# Minibinder substitutions against a Brassica aminotransferase domain protein

The target is the Aminotransferase class I/classII large domain-containing protein from Brassica.

Target sequence: MFLKDKTDLAYYKLKSIPSLTCYMKPAACTFFWTELNLSSFVDIEDDDDFCEKLATEENLVLLPGIAFILKNWVRHSIDMDTPTLEDAFDRLESFCDRHSISGETPRKAVNGVN

Starting binder: SILKQYQFTDKDAELIVEVNPIFKNFSKKVKQRLLKALRKNDIDEFERIALEGMKKRGSPPEDIRFFRSIMRGYRRMRAFLQ

Co-folded model of the target and the binder:
């Protein structure tokens, strides 16, 4: 199991999390960065707030970008086995959906289809 | 104890200079100066080069204020981690 396979997995998992943007598919490395789309969240103020709430709610630690002069980005570690990495992305997706405007309620938007 | 997690790698420095929207339109030469400053952990020099580049490009005062607030937040976080 190669590091490139884990970065490919992370990149594809991020497609289902529209509140995070990965601008470059990472090369084989143990971490990568995403930019927070803060306007997509109901109640996330910045990268520090994102990371604190994520750790509290999901026991998942990302590093806030302000500590790297990259405000409102977060750094993900992929230095873990594949099942753990998949679970981390499932928790991250759940967290982002829960705090997102678009993820709140499909039941309100019943349109006349046909 | 957590200071090891916050050490700049060469890849972190490269991403900061290449993907940060503040530096999007900086020349390759200026981006290389920024990168050298980060690799030396010379944050004062990094800030000086960035502000010089923003002023030469005629960046609005609000963008310069935003960048300065980022640098204050960074220094505050790093001091707290020590």
């Amino acid at each position: 199991m190669f590091l490139k396979d884990k970065t490919d997995l992370a990149y594809y998992k991020l497609k289902s999390i529209p509140s995070l943007t990965c601008y470059m598919k990472p090369a084989a490395c143990t971490f990568f960065w995403t930019e927070l789309n803060l306007s997509s969240f109901v109640d996330i103020e910045d990268d520090d707030d994102f990371c604190e709430k994520l750790a509290t709610e999901e026991n998942l630690v990302l590093l806030p970008g302000i500590a790297f002069i990259l405000k409102n980005w977060v750094r993900h570690s992929i230095d873990m086995d594949t099942p753990t990495l998949e679970d981390a992305f499932d928790r991250l997706e759940s967290f982002c959906d829960r705090h997102s405007i678009s993820g709140e309620t499909p039941r309100k938007a019943v349109n006349g289809v046909n | 104890s957590i200071l090891k997690q916050y050490q700049f790698t060469d890849k972190d420095a490269e991403l900061i200079v290449e993907v940060n929207p503040i530096f999007k339109n900086f020349s390759k030469k200026v981006k290389q100066r920024l990168l050298k400053a980060l690799r030396k952990n010379d944050i004062d020099e990094f800030e000086r080069i960035a502000l010089e580049g923003m002023k030469k490009r005629g960046s609005p005062p609000e963008d310069i204020r935003f960048f300065r607030s980022i640098m204050r937040g960074y220094r505050r976080m790093r001091a707290f981690l020590q």

All structures and binding outcomes here are computed predictions, and none has been measured.

## K11G and I70W

How does the starting binder respond to K11G in helix 2 and I70W in helix 5?

Prediction: The design ranks lower, so the start remains the incumbent, the best design so far. Binder Lys11 originally rests against target Phe31, and binder Ile70 against target Ile69 and Lys71. The variant cannot be placed reliably. Glycine may loosen the helix, or tryptophan may crowd the target loop.

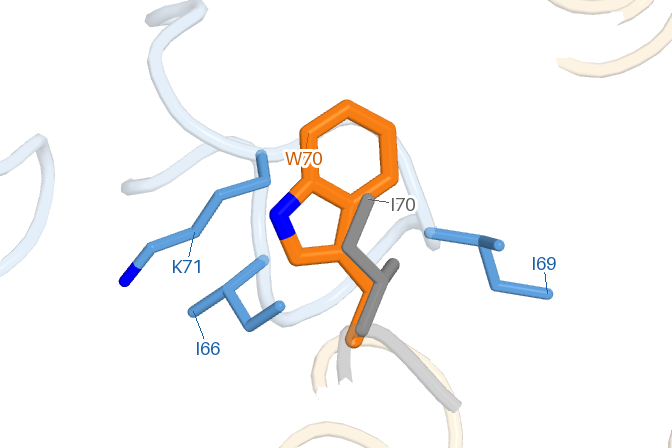
I70W, overlaid on the earlier pose near target Ile66, Ile69 and Lys71, with the old side chain gray, the new one orange and target residues blue. The close-ups each come from a single predicted structure, whose polar contacts are dashed; a bond that most other predictions lack is treated as absent in the text.

## M71W

What does M71W do in helix 5?

Prediction: Predicted affinity falls sharply, and the substitution is dropped. The binder's flexible Met71 lies against target Ile69, whereas the tryptophan variant has no dependable binding geometry. A large, rigid ring probably does not fit this space.

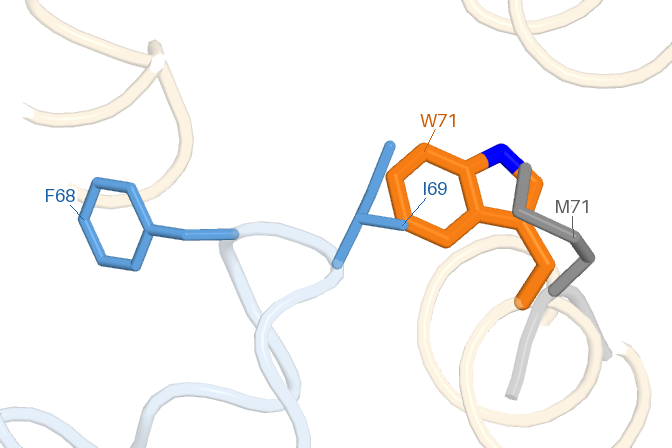
M71W on the earlier pose, beside target Phe68 and Ile69.

## K11E, S69K and G73A

What happens when K11E in helix 2 joins S69K and G73A in helix 5?

Prediction: Predicted affinity is essentially unchanged, and the incumbent stays. Binder position 11 loses its contact with target Phe31, while binder Ala73 settles against target Ile66, which glycine only grazed. Binder position 69 makes no lasting contact either way. The loss and gain may cancel, or both may matter little.

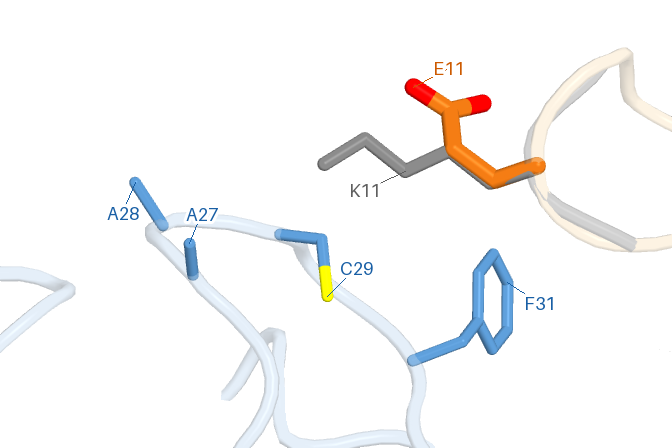
K11E with target Ala27, Ala28, Cys29 and Phe31.

## V19F and G73I

How do V19F in helix 2 and G73I in helix 5 fare?

Prediction: The pair is predicted to impair binding and is set aside. In the incumbent, Val19 touches target Trp73 and Gly73 sits at the edge of target Ile66. No trustworthy pose emerges for the variant. Both substitutions add bulk, so crowding at either site is plausible.

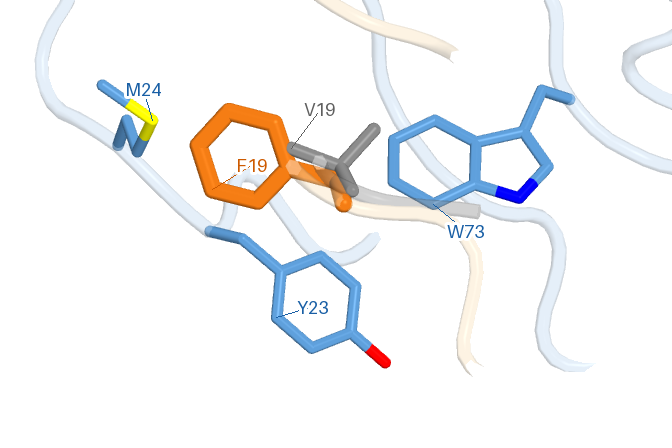
V19F on the earlier pose, near target Tyr23, Met24 and Trp73.

## Y74H

What is the effect of Y74H in helix 5?

Prediction: Predicted affinity decreases, so the incumbent keeps its tyrosine. Binder Tyr74 lies across target Ala67, Phe68 and Ile69. Histidine retains the Ala67 and Ile69 contacts and hydrogen-bonds to the Ala67 backbone, but no longer reaches Phe68. Binder Ile70 also picks up target Ile66. The lost aromatic packing seems to outweigh these gains here.

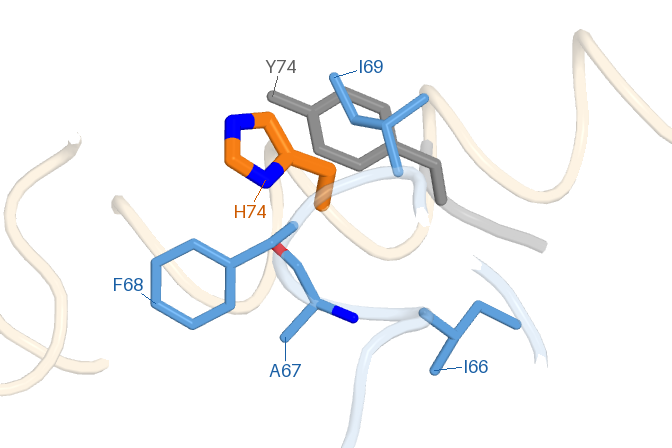
Y74H with target Ile66, Ala67, Phe68 and Ile69.

## D12A, L38E and F46L

Where does a design with D12A, L38E and F46L, in helices 2, 3 and 4, rank?

Prediction: It ranks far lower and is discarded. Binder Asp12 normally forms a salt bridge with target Arg75, hydrogen-bonds to target Trp33 and touches target Phe31 and Phe68. Binder Phe46 meets target Ile69, which binder Leu38 just brushes. The variant has no reliable placement. Alanine cannot supply aspartate's polar bonds, a likely cost, though the other substitutions could also disturb hydrophobic packing.

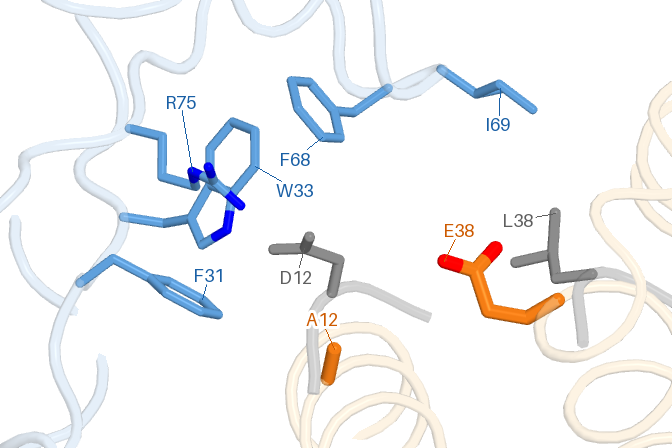
D12A and L38E on the earlier pose, with target Phe31, Trp33, Phe68, Ile69 and Arg75.

## F66E

How does F66E in helix 5 affect the binder?

Prediction: Predicted affinity rises substantially, making this design the incumbent. Neither phenylalanine nor glutamate holds a steady target contact here. Elsewhere, binder Leu15 gains target Leu70 and binder Met77 gains target Asp48, while binder Asn20 loses its hydrogen bond to the target Ile69 backbone. These shifts do not clearly explain so large an effect. Attraction to nearby target Lys71 is one possibility.

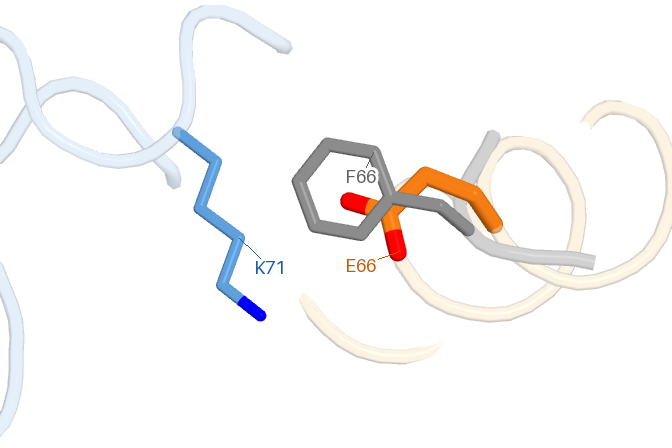
F66E with target Lys71.

## Y6H, N20H and R78V

What comes of combining Y6H in helix 1, N20H in a loop and R78V in helix 5?

Prediction: Together they are predicted to diminish binding, and none is kept. Binder His6 hydrogen-bonds to the target Ala67 backbone but gives up tyrosine's contacts with target Leu63 and Pro64. Binder Val78 loses arginine's hydrogen bond to that same backbone, while binder His20 gains target Leu70. Binder Gln5, Ile16 and Met77 also shed interactions, suggesting a cost spread across the interface.

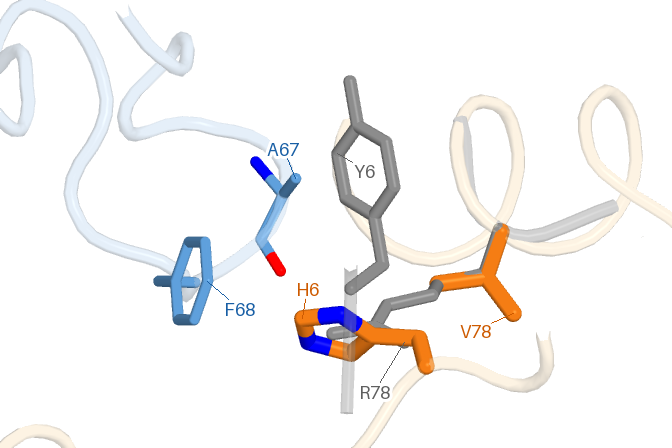
Y6H and R78V near target Ala67 and Phe68, with the old binder overlaid on the new pose.

## Q5I

Does Q5I in helix 1 change the ranking?

Prediction: The design ranks lower, and glutamine stays. Both residues hydrogen-bond through their backbone to target Arg75, but only binder Gln5 also leans on target Leu63. Although isoleucine is more hydrophobic, its shorter, branched shape may reach that leucine less well.

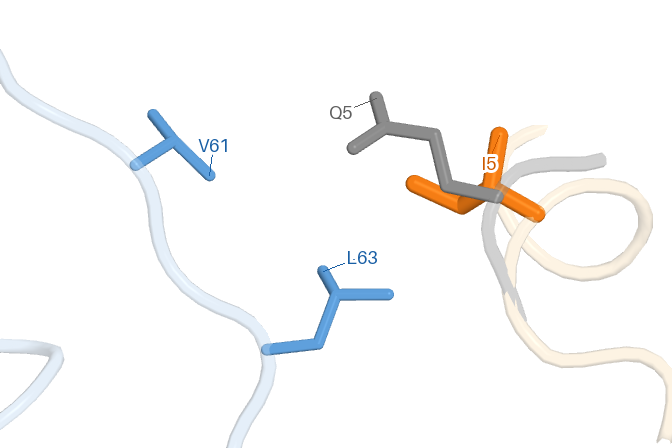
Q5I beside target Val61 and Leu63.

## L15E, E66I and Y74K

What follows from L15E in helix 2 with E66I and Y74K in helix 5?

Prediction: Predicted affinity falls steeply, leaving the incumbent in place. Its Leu15 contacts target Trp33 and Leu70, and its Tyr74 contacts target Ala67 and Ile69. The variant yields no convincing pose. Putting charges against these nonpolar patches is probably costly, as is removing the binder's favorable Glu66, but the effects cannot be separated.

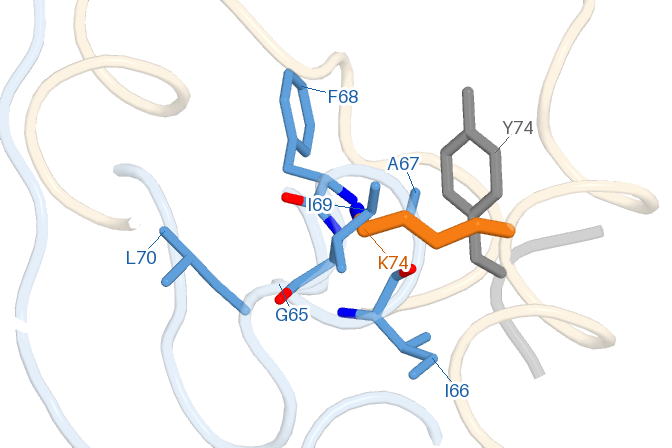
Y74K on the earlier pose, alongside target residues Gly65 through Leu70.

## F8I and L15F

How does the binder fare with F8I in its first loop and L15F in helix 2?

Prediction: The pair is predicted to improve binding, and both substitutions enter the incumbent. Binder Ile8 preserves the contact with target Phe68. Binder Phe15 keeps leucine's partners, target Trp33 and Leu70, and extends to target Trp73. Fuller coverage of this aromatic patch is a reasonable explanation, although neither substitution is tested alone.

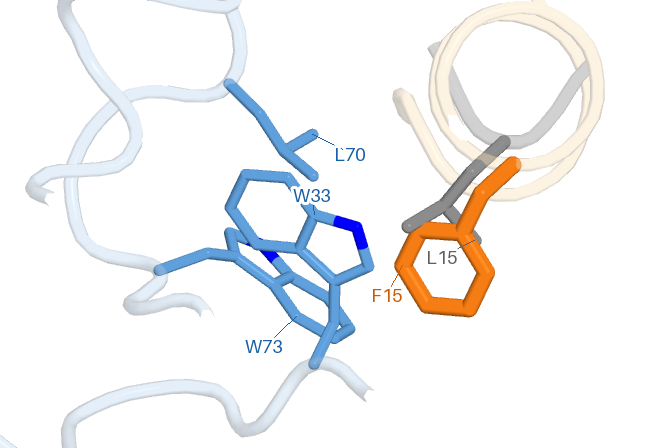
L15F with target Trp33, Leu70 and Trp73.

## F15V and R78E

What do F15V in helix 2 and R78E in helix 5 do together?

Prediction: Predicted affinity decreases greatly, and neither is retained. Binder Val15 still touches target Trp33 but falls short of Leu70 and Trp73. Binder Glu78 cannot donate arginine's hydrogen bond to the target Ala67 backbone. Binder Tyr6 also loses target Pro64, and binder Met77 loses target Asp48. Thinner packing and the charge reversal may both contribute.

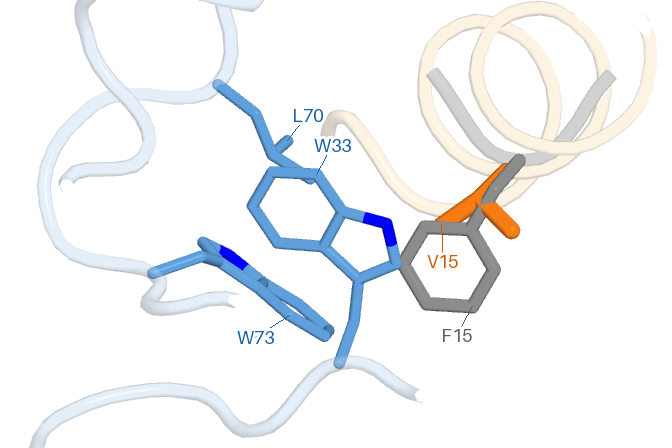
F15V with target Trp33, Leu70 and Trp73.

## F15W and R78L

What if the same positions take F15W and R78L?

Prediction: This design ranks far lower than the incumbent, which stands. Binder Trp15 keeps target Trp33 and Trp73 but trades Leu70 for Met24. Binder Leu78 lacks the bond to target Ala67, and binder Met77 again parts from target Asp48. Losing arginine may be the common problem, so tryptophan's own effect remains uncertain.

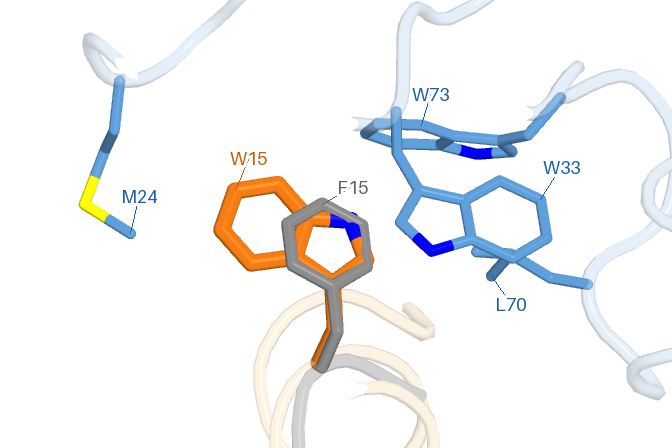
F15W with target Met24, Trp33, Leu70 and Trp73.

## Y6H and Y74E

What results from Y6H in helix 1 and Y74E in helix 5?

Prediction: The combination is predicted to impair binding severely and is not carried forward. Binder His6 holds only target Leu63, losing Pro64, Ala67 and Phe68. Binder Glu74 merely skims target Ala67, Phe68 and Ile69. Binder Ile70, Met77 and Arg78 lose interactions too. Binder Glu66 gains a salt bridge to target Lys71 and binder Phe15 reaches target Met24, but these apparently cannot replace the tyrosines' broad packing.

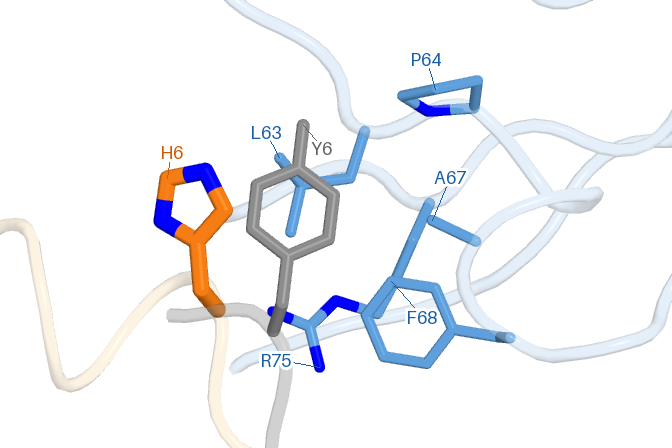
Y6H with target Leu63, Pro64, Ala67, Phe68 and Arg75.

## I22Q, Y74H and F80R

How does the loop substitution I22Q perform with Y74H and F80R in helix 5?

Prediction: Predicted affinity increases, and this design becomes the incumbent. Binder Arg80 forms a salt bridge with target Asp48, where phenylalanine had no stable contact. Binder His74 gives up target Phe68 but hydrogen-bonds to the backbone of target Ile66 and Ala67. Binder position 22 stays uninvolved. Target Leu70 exchanges binder Val19 for Ile16, and target Ile66 gains binder Met77. Since Y74H alone ranks lower in the starting binder, the salt bridge is a plausible source of the gain, though no design isolates it.

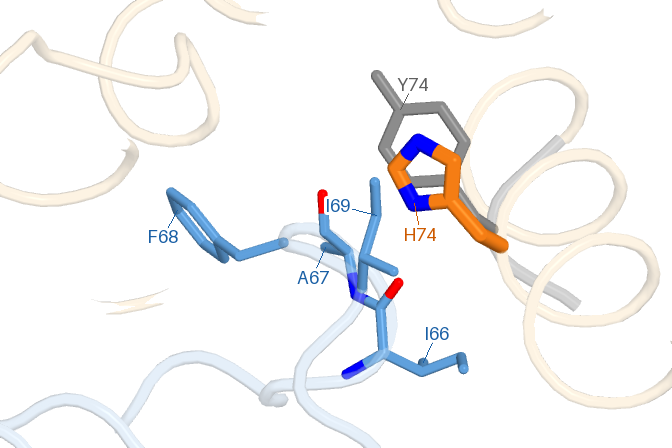
Y74H beside target Ile66, Ala67, Phe68 and Ile69.

## D12R

What is the effect of D12R in helix 2?

Prediction: It is predicted to diminish binding strongly, so aspartate stays. Binder Arg12 still touches target Phe68 but loses the Phe31 contact and the Trp33 hydrogen bond. In place of a salt bridge, it puts positive charge beside target Arg75. Binder Gln5 loses its bond to that arginine, and binder Tyr6 loses target Phe68. Repulsion probably unsettles this whole region.

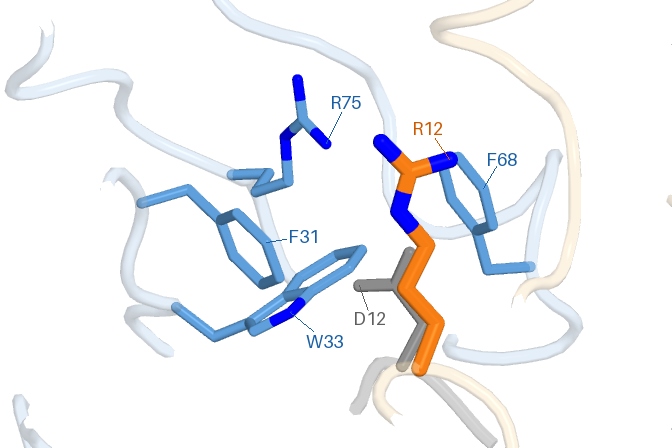
D12R with target Phe31, Trp33, Phe68 and Arg75.

## E62A

How does E62A in helix 5 compare?

Prediction: Predicted affinity stays about level, and the incumbent is retained. Neither glutamate nor alanine engages the target consistently from this position. Binder Lys11 picks up target Phe31, without evident benefit.

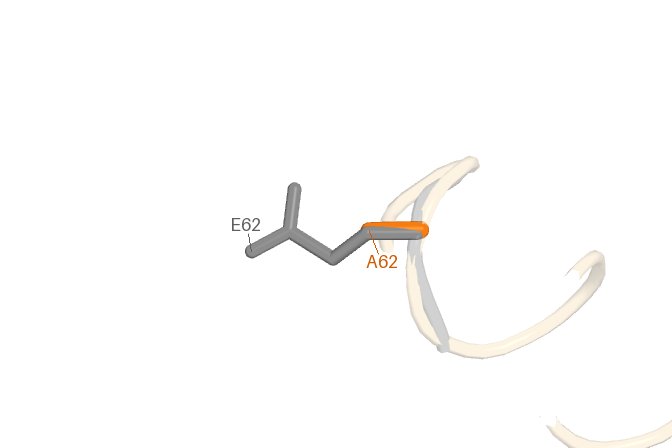
E62A, with no target residue close enough to be drawn.

## What the target wants from a binder

The best design overall carries F8I, L15F, I22Q, F66E, Y74H and F80R. It ranks far higher than the start, and its interface is predicted with confidence.

Final binder: SILKQYQITDKDAEFIVEVNPQFKNFSKKVKQRLLKALRKNDIDEFERIALEGMKKRGSPPEDIREFRSIMRGHRRMRARLQ

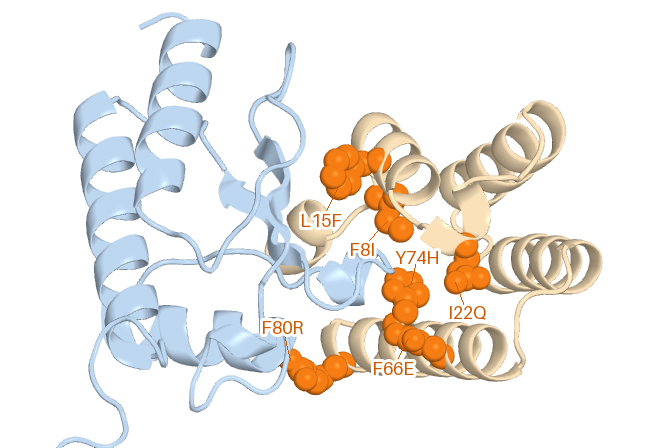
The final complex, with the target pale blue, the binder pale orange and side chains that differ from the start as orange spheres.

The predictions favor aspartate at binder position 12, paired with target Arg75 and Trp33, amid closely fitted nonpolar contacts. Binder Tyr6 spans target Leu63, Pro64, Ala67 and Phe68, with binder Ile8 and Ile16 also meeting that phenylalanine. Binder Phe15 covers target Trp33, Leu70 and Trp73, while binder Phe46, Ile70 and Met71 gather around target Ile69.

Among polar binder residues, they favor Gln5, Glu66 despite its lack of a steady contact, and His74 in combination with Gln22 and an Arg80 that reaches target Asp48. Binder Arg78 seems worth keeping: every combination replacing it ranks lower, although its hydrogen bond is not among the final contacts.

The predictions argue most directly against arginine at binder position 12, tryptophan at 71 and isoleucine at 5. Combined substitutions also suggest avoiding charged side chains at binder positions 15 and 74, histidine at 6, and much added bulk at 19, 70 or 73.